Client: The target is a DUF1499 domain-containing protein from Alteribacter.

Target sequence: MTKELDLCPSNKRNCVSSLEGESEKHFVEAIPVKGSEEEFCNSILQVLRSREDCKVKQEDGGYIHAVFQTKWLKFKDDVEFLYNREKDVVDVRSASRLGHYDFDVNRKRVEELREAIREYGSSLEEKGS

Starting minibinder: SNLSEEEKAFARALARRMKKKSPKIVRLMLKETREMFSPSLTQLIIDLLEDKFPKVAAEARKKLAAQ

The two are predicted to dock like this:
């Protein structure tokens, strides 16, 4: 079965995604790809694995699933990445497991991850030159 | 305050959880709270803890003001 990301539930405010069809309250930009699909997915994995607050649960082709958990408050959020060959971007979804409201935590996480992935890729280009 | 009713309900629920923990753990939970939530929401959570943890609340207010 082909991996797909789900749209955010319409009745919750604790989910963001880059999928077409998202309302403005759920929408975030996808992550622009630099390099090959394999190289870019490896960059995402390296950024995720460098962090103490998440664990990668699944990686399969162009799909990556990680769970973020705060150490003391113990909130769990699921972040999913899926390579979109048609748009040459990585679609992203970040959603809290419990409740309806996250006070923009998931949006801020996606924005921070996009920048960290961009910075990691720039670092590799400098060292690889 | 400028907080929504959902934010107030969240703060009360989280404060109830924190009141079941030791002061050491509450300090660590409050550090994460300052990192994750708005200053207004964080301040409400701190205020709700004052009756049980007055010293922890005072410390947390100083740390919030220093951000």
């Amino acid at each position: 079965m082909t991996k797909e990301l789900d749209l955010c539930p319409s009745n919750k405010r604790n989910c963001v995604s880059s999928l077409e069809g998202e309302s403005e309250k759920h929408f975030v930009e996808a992550i622009p790809v630099k390099g090959s699909e394999e190289e870019f997915c490896n960059s995402i994995l390296q950024v995720l694995r460098s962090r103490e607050d998440c664990k990668v649960k699944q990686e399969d082709g162009g799909y990556i699933h990680a769970v973020f958990q705060t150490k003391w408050l113990k909130f769990k959020d699921d972040v999913e990445f899926l390579y979109n060959r048609e748009k040459d971007v990585v679609d992203v979804r970040s959603a809290s497991r419990l409740g309806h409201y996250d006070f923009d935590v998931n949006r801020k996480r996606v924005e921070e991850l996009r920048e960290a992935i961009r910075e990691y890729g720039s670092s590799l280009e400098e060292k690889g030159s | 305050s400028n907080l929504s009713e959902e934010e107030k309900a969240f703060a009360r629920a989280l404060a109830r959880r924190m009141k079941k923990k030791s002061p050491k753990i509450v300090r660590l939970m409050l550090k994460e709270t300052r990192e994750m939530f708005s200053p207004s929401l964080t301040q409400l959570i701190i205020d709700l803890l004052e009756d049980k943890f007055p010293k922890v609340a005072a410390e947390a207010r100083k740390k919030l003001a220093a951000q």

Consultant: All structures and binding outcomes here are computed, not measured.

Client: What do E7D, L28I and M29K do to the binder?

Consultant: The mutant is much less likely to bind, by the model. In the starting design, E7 touches target F103, L28 and M29 lie against target W72, and M29 also meets L73. The mutant cannot be placed reliably. Lysine's charge may suit that greasy patch poorly.

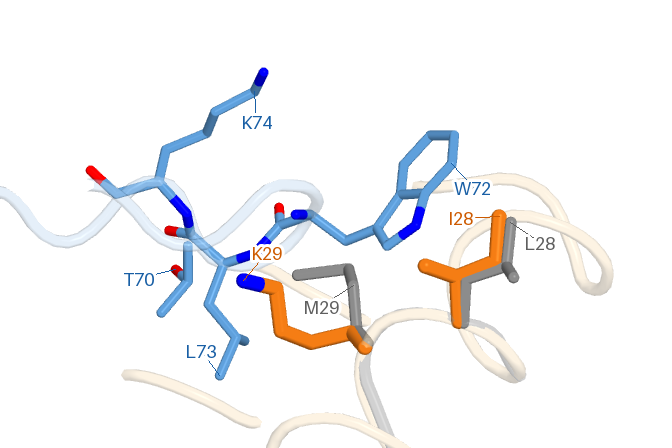
M29K and L28I on the earlier pose near target W72 and L73, with old side chains gray, new ones orange and target residues blue. In every panel, a dashed line is a polar contact in that particular model; only those that persist from model to model count as bonds in the text.

Client: And E6M, R17G and F37V?

Consultant: Predicted binding becomes less likely. Binder E6 touches target Y101, R17 hydrogen-bonds to the target's L73 backbone, and F37 rests against target F75 and F103. The new pose is uncertain, but glycine cannot make that side-chain bond and valine offers less surface than a ring.

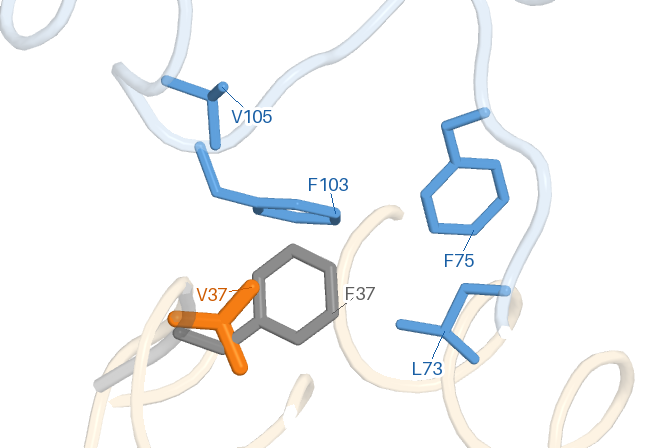
F37V on the earlier pose near target L73, F75, F103 and V105.

Client: What about E6D, E7D and L28G?

Consultant: This mutant is more likely to bind, by the model, and becomes the best design so far. The shorter acids leave target Y101 and F103 for H100, which D7 contacts and D6 grazes. G28 only brushes target W72. Binder F10 and F37 also gain H100, and M36 gains Y101, which may outweigh the lost leucine.

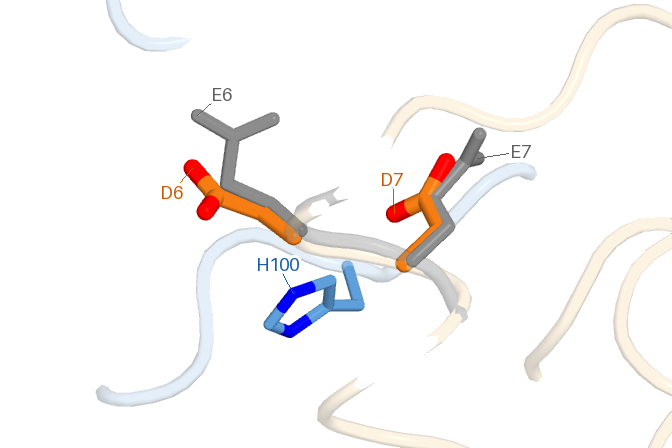
E7D and E6D near target H100, with the old binder laid onto the new pose.

Client: From there, R34K, F37D and L41I?

Consultant: The model makes binding far less likely and finds no dependable arrangement. Binder R34 and L41 only skim the target, whereas F37, in a loop, sits against its F75, H100 and Y101. I suspect a charge is unwelcome among those rings.

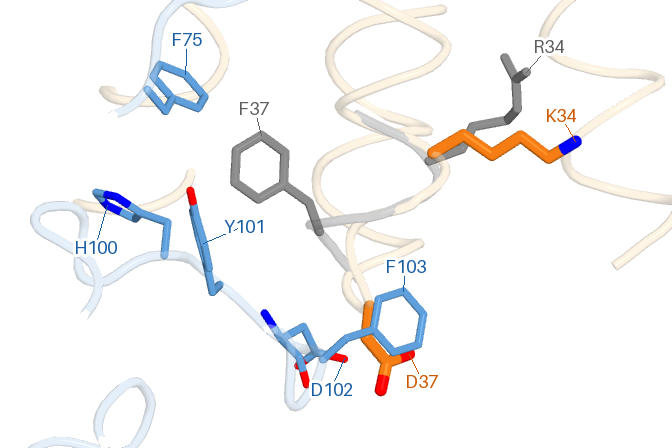
F37D and R34K on the earlier pose near target F75 and H100 through F103.

Client: How about E32Q, F37Y and S38Q?

Consultant: Much less likely to bind, by the model, with no trustworthy pose. Binder E32 hydrogen-bonds to target T70 and the backbone of K71, W72 and L73, and glutamine may serve that cluster less well than a carboxylate. F37's added hydroxyl, or changing S38 beside target D102, could also contribute.

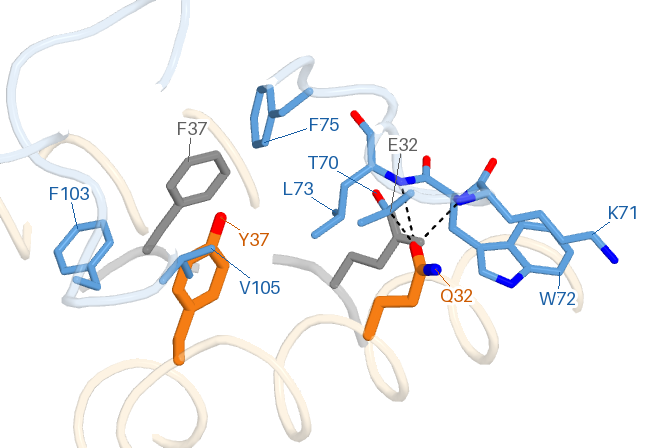
E32Q and F37Y near target T70 through L73, F75 and F103.

Client: What happens with D6E and F10M?

Consultant: The predicted chance of binding falls. Binder D6 grazes target H100, and F10 lies against F75, L98 and H100. Neither replacement holds a lasting contact, and binder L14, M36 and F37 lose contacts too. The flat ring may brace this pose better than flexible methionine.

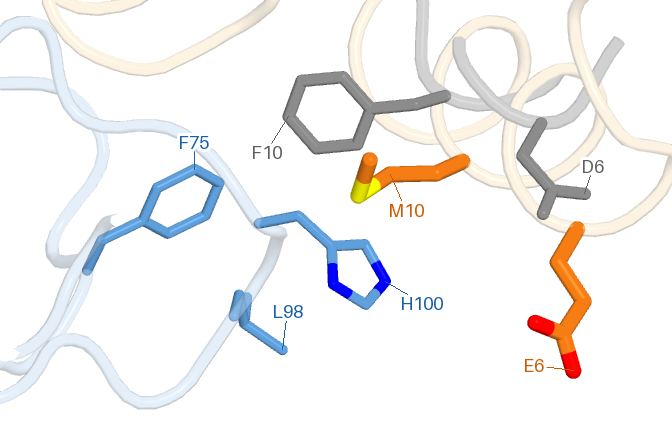
F10M and D6E near target F75, L98 and H100.

Client: And L14F, M29P and F37M?

Consultant: Binding is far less likely in the prediction, and the pose is unresolved. All three change hydrophobic contacts: binder L14 with target L73, M29 with W72 and L73, and F37 with F75, H100 and Y101. Proline may also distort the binder's second helix.

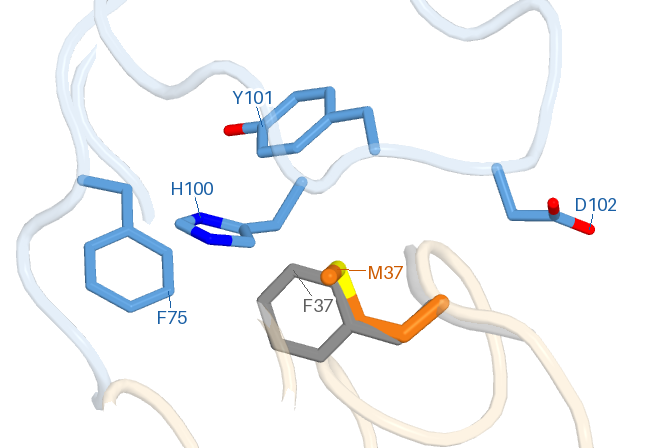
F37M on the earlier pose near target F75, H100, Y101 and D102.

Client: What of F10T and I25E?

Consultant: By the model, this pair is less likely to bind. Binder E25 still touches target W72, as isoleucine does, but T10 holds none of the ring's contacts. The same neighbouring contacts disappear as in the F10M mutant, suggesting that position 10 supports them.

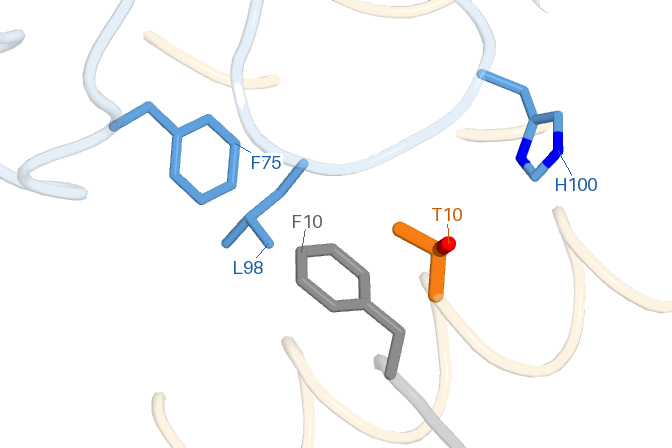
F10T near target F75, L98 and H100.

Client: How do F10H, R12K and T33I fare?

Consultant: They make binding more likely, by the model, giving a new best design so far. The pose shifts, and binder H10 meets target Y101 and F103 in place of F75, L98 and H100. I33 settles against target L73, which threonine only grazes, while position 12 stays uninvolved. Binder D6 gains a salt bridge to target R13, D7 hydrogen-bonds to Y101, and L14 moves from L73 to F103. These gains apparently outweigh losing E32's bond to target T70 and M36's contact with Y101.

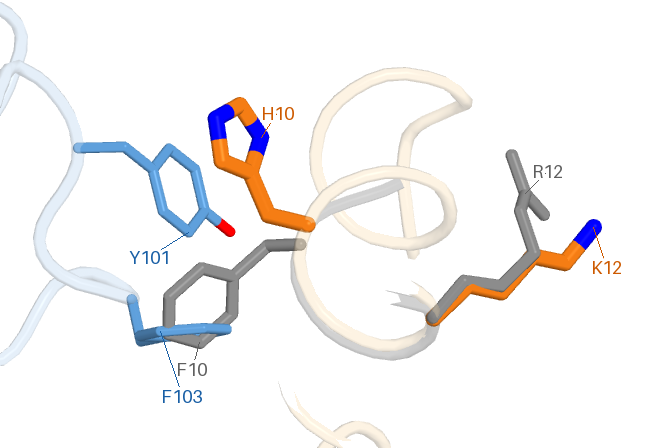
F10H and R12K near target Y101 and F103, with the old binder laid onto the new pose.

Client: On that design, L14Q, M29H and F37Y?

Consultant: The mutant is much less likely to bind, by the model, and has no reliable placement. Binder L14 touches target F103, M29 covers W72 and L73, and F37 meets F75, F103 and V105. Each edit adds polarity to a hydrophobic contact, a plausible cost.

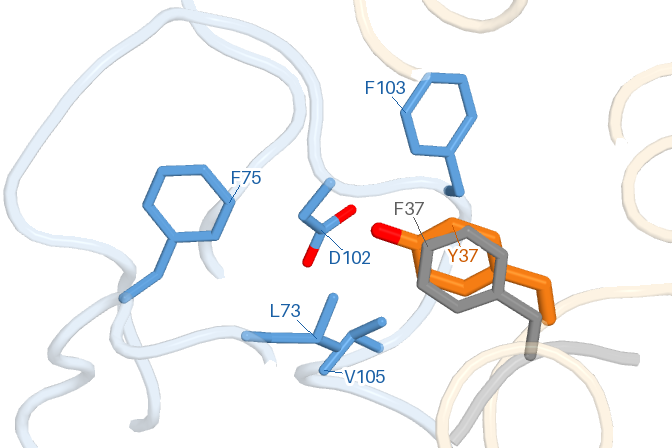
F37Y near target L73, F75, F103 and V105.

Client: And K24R, M29R and E35Q?

Consultant: Predicted binding is far less likely, with the pose in doubt. Binder K24 skims target W72, and E35 bonds to target K108 through its backbone, which glutamine could also do. My suspicion falls on burying arginine at 29 against target W72 and L73.

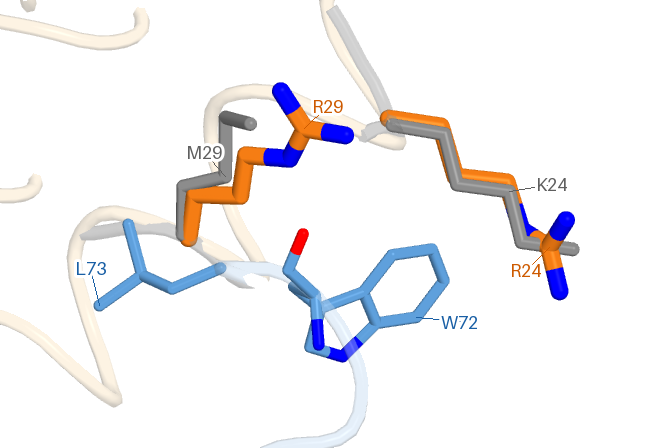
M29R and K24R on the earlier pose near target W72 and L73.

Client: What about T42A and R61K?

Consultant: The model rates this mutant more likely to bind, so it becomes the best design so far. Neither position, in the binder's third and fourth helices, keeps contact with the target before or after. Binder K24 now rests against target W72, but the contacts don't explain how these edits help.

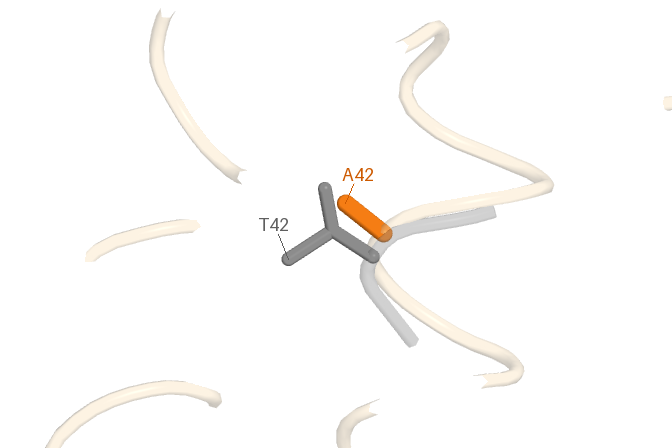
T42A, with no target residue close enough to be drawn.

Client: What follows from D6E and H10F?

Consultant: A lower likelihood of binding, by the model. The pose shifts, with binder F10 back against target F75, L98 and H100. Position 6 trades its salt bridge with target R13 for a brush with H100, and D7's hydrogen bond moves from Y101 to H100. Although some older contacts return, the arrangement with H10 seems preferred.

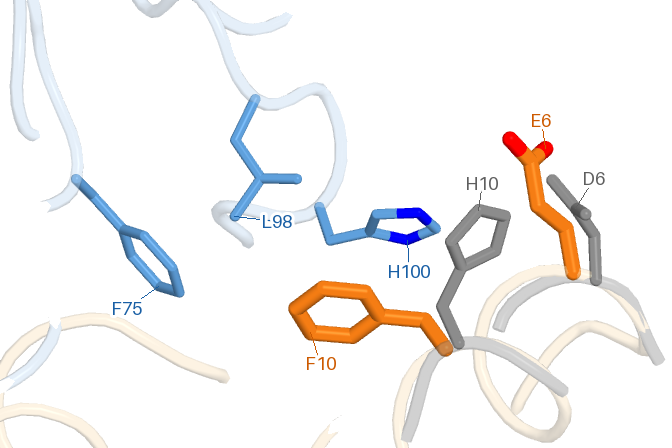
H10F and D6E near target F75, L98 and H100, with the old binder laid onto the new pose.

Client: And D7E, E35G and F37A?

Consultant: These leave binding much less likely in the model, and the pose unsettled. Binder D7 pairs with target R13 and Y101, a fit that a longer acid could upset. Glycine may loosen the helix facing target K108, and alanine cannot fill F37's space among target L73, F75, F103 and V105.

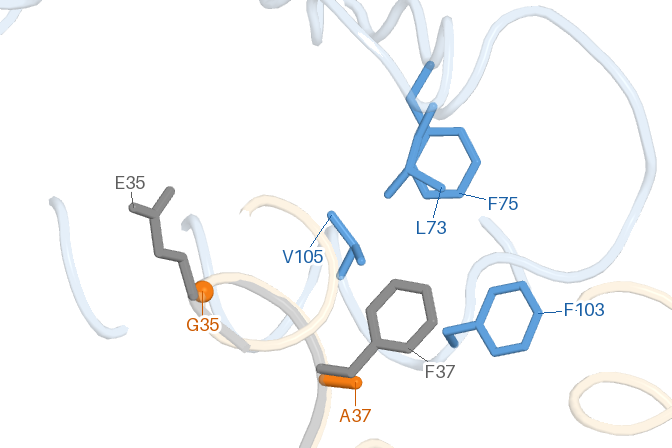
F37A and E35G on the earlier pose near target L73, F75, F103 and V105.

Client: How about E32I and L41M?

Consultant: Far less likely to bind, by the model, which cannot place the mutant with confidence. Isoleucine's side chain cannot take over binder E32's hydrogen bonds to the target's K71 to L73 backbone. Changing L41, against target F103, may matter too.

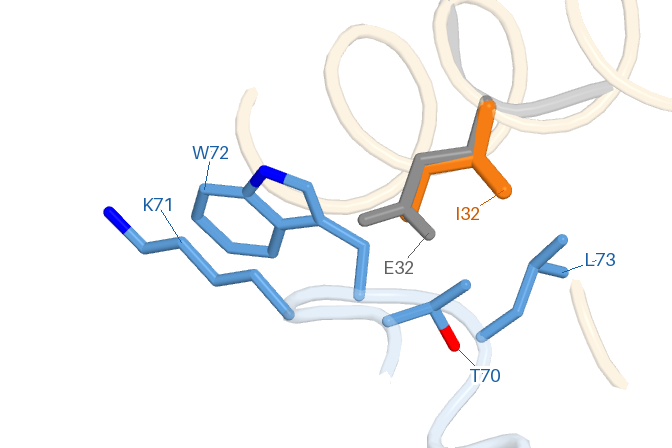
E32I on the earlier pose near target T70 through L73.

Client: What do D6Q, E32Q and F37W give?

Consultant: The predicted likelihood of binding drops sharply, and no dependable pose emerges. The glutamines remove the charges facing target R13 and the loop around target W72. Tryptophan may be too bulky for binder F37's niche.

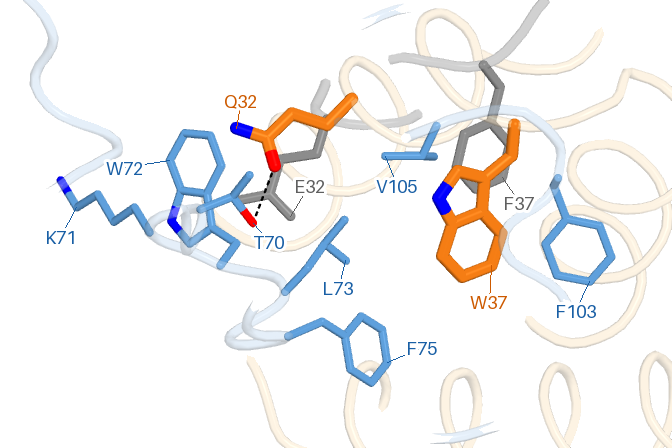
E32Q and F37W near target T70 through L73, F75 and F103.

Client: And D6E, G28L and A42T?

Consultant: This mutant is less likely to bind, by the model. Binder E6 keeps the salt bridge to target R13 and adds Y101, L28 meets target W72 more fully than glycine, and position 42 stays uninvolved. However, binder K24 loses W72 and F37 loses L73, so the extra bulk may disturb neighbouring contacts.

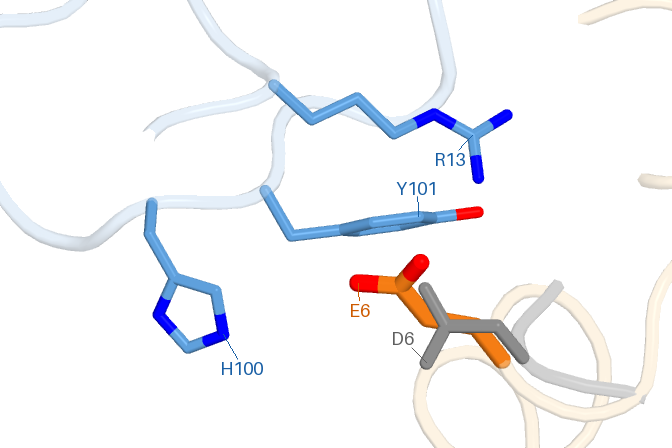
D6E near target R13, H100 and Y101.

Client: What about D7L, K24Y and E32F?

Consultant: The model finds binding much less likely, with no credible pose. Leucine and phenylalanine cannot reproduce binder D7's bonds to target R13 and Y101, or E32's to the target backbone. K24Y's effect beside target W72 is unclear.

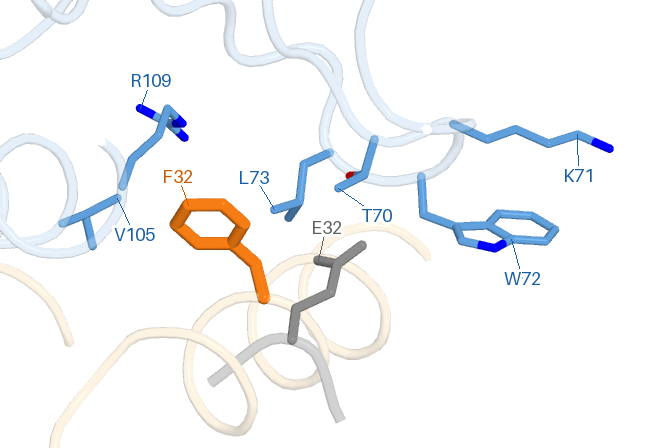
E32F near target T70 through L73, V105 and R109.

Client: And D7V, H10Q and F37M?

Consultant: Binding is less likely, by the model. Binder V7 only brushes target R13 and Y101, losing the salt bridge and hydrogen bond. Q10 keeps histidine's partners, while M37 keeps target F75 and F103 but loses L73 and V105. Both polar and hydrophobic losses probably contribute.

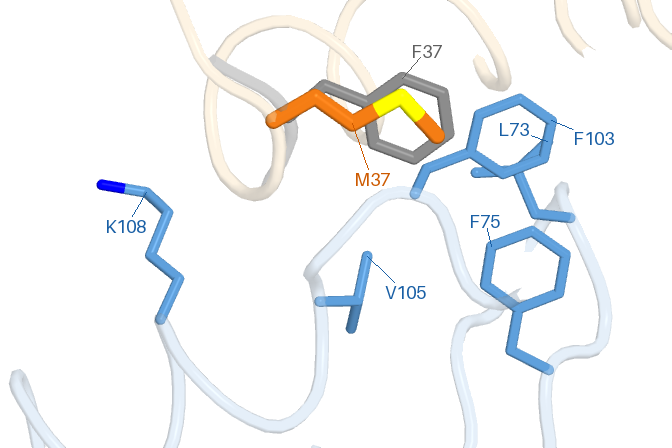
F37M near target L73, F75, F103 and V105.

Client: Which design is best overall?

Consultant: The one carrying E6D, E7D, F10H, R12K, L28G, T33I, T42A and R61K. By the model, it is far more likely to bind than the start, and its interface is confidently predicted.

Final sequence: SNLSEDDKAHAKALARRMKKKSPKIVRGMLKEIREMFSPSLAQLIIDLLEDKFPKVAAEAKKKLAAQ

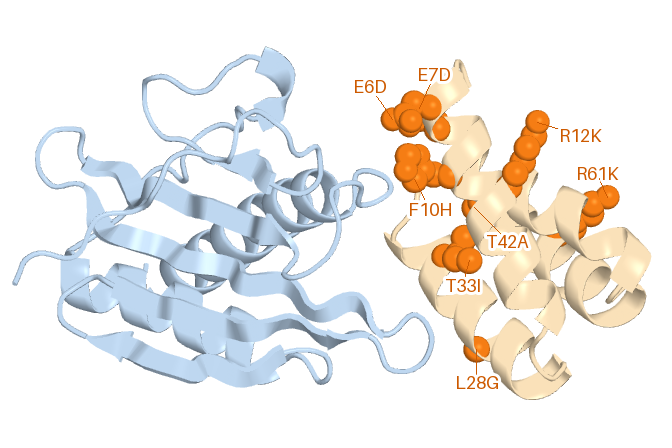
The final complex, with the target pale blue, the binder pale orange and side chains that differ from the start as orange spheres.

Client: What does this target want from a binder?

Consultant: Edits come in groups, so individual roles are inferred. The predictions favor aspartates at binder positions 6 and 7 facing target R13, and histidine at 10 against target Y101 and F103. They favor glutamate at 32 bonding to the target's K71 to L73 backbone, and phenylalanine at 37 among target L73, F75, F103 and V105.

Around these, they favor hydrophobic binder residues: I25, M29 and I33 on the target's W72 and L73 patch, M36 against F75 and V105, and L14 and L41 against F103. They argue against neutralizing the acids at 7 and 32, putting charge or proline at 29, or replacing the ring at 37.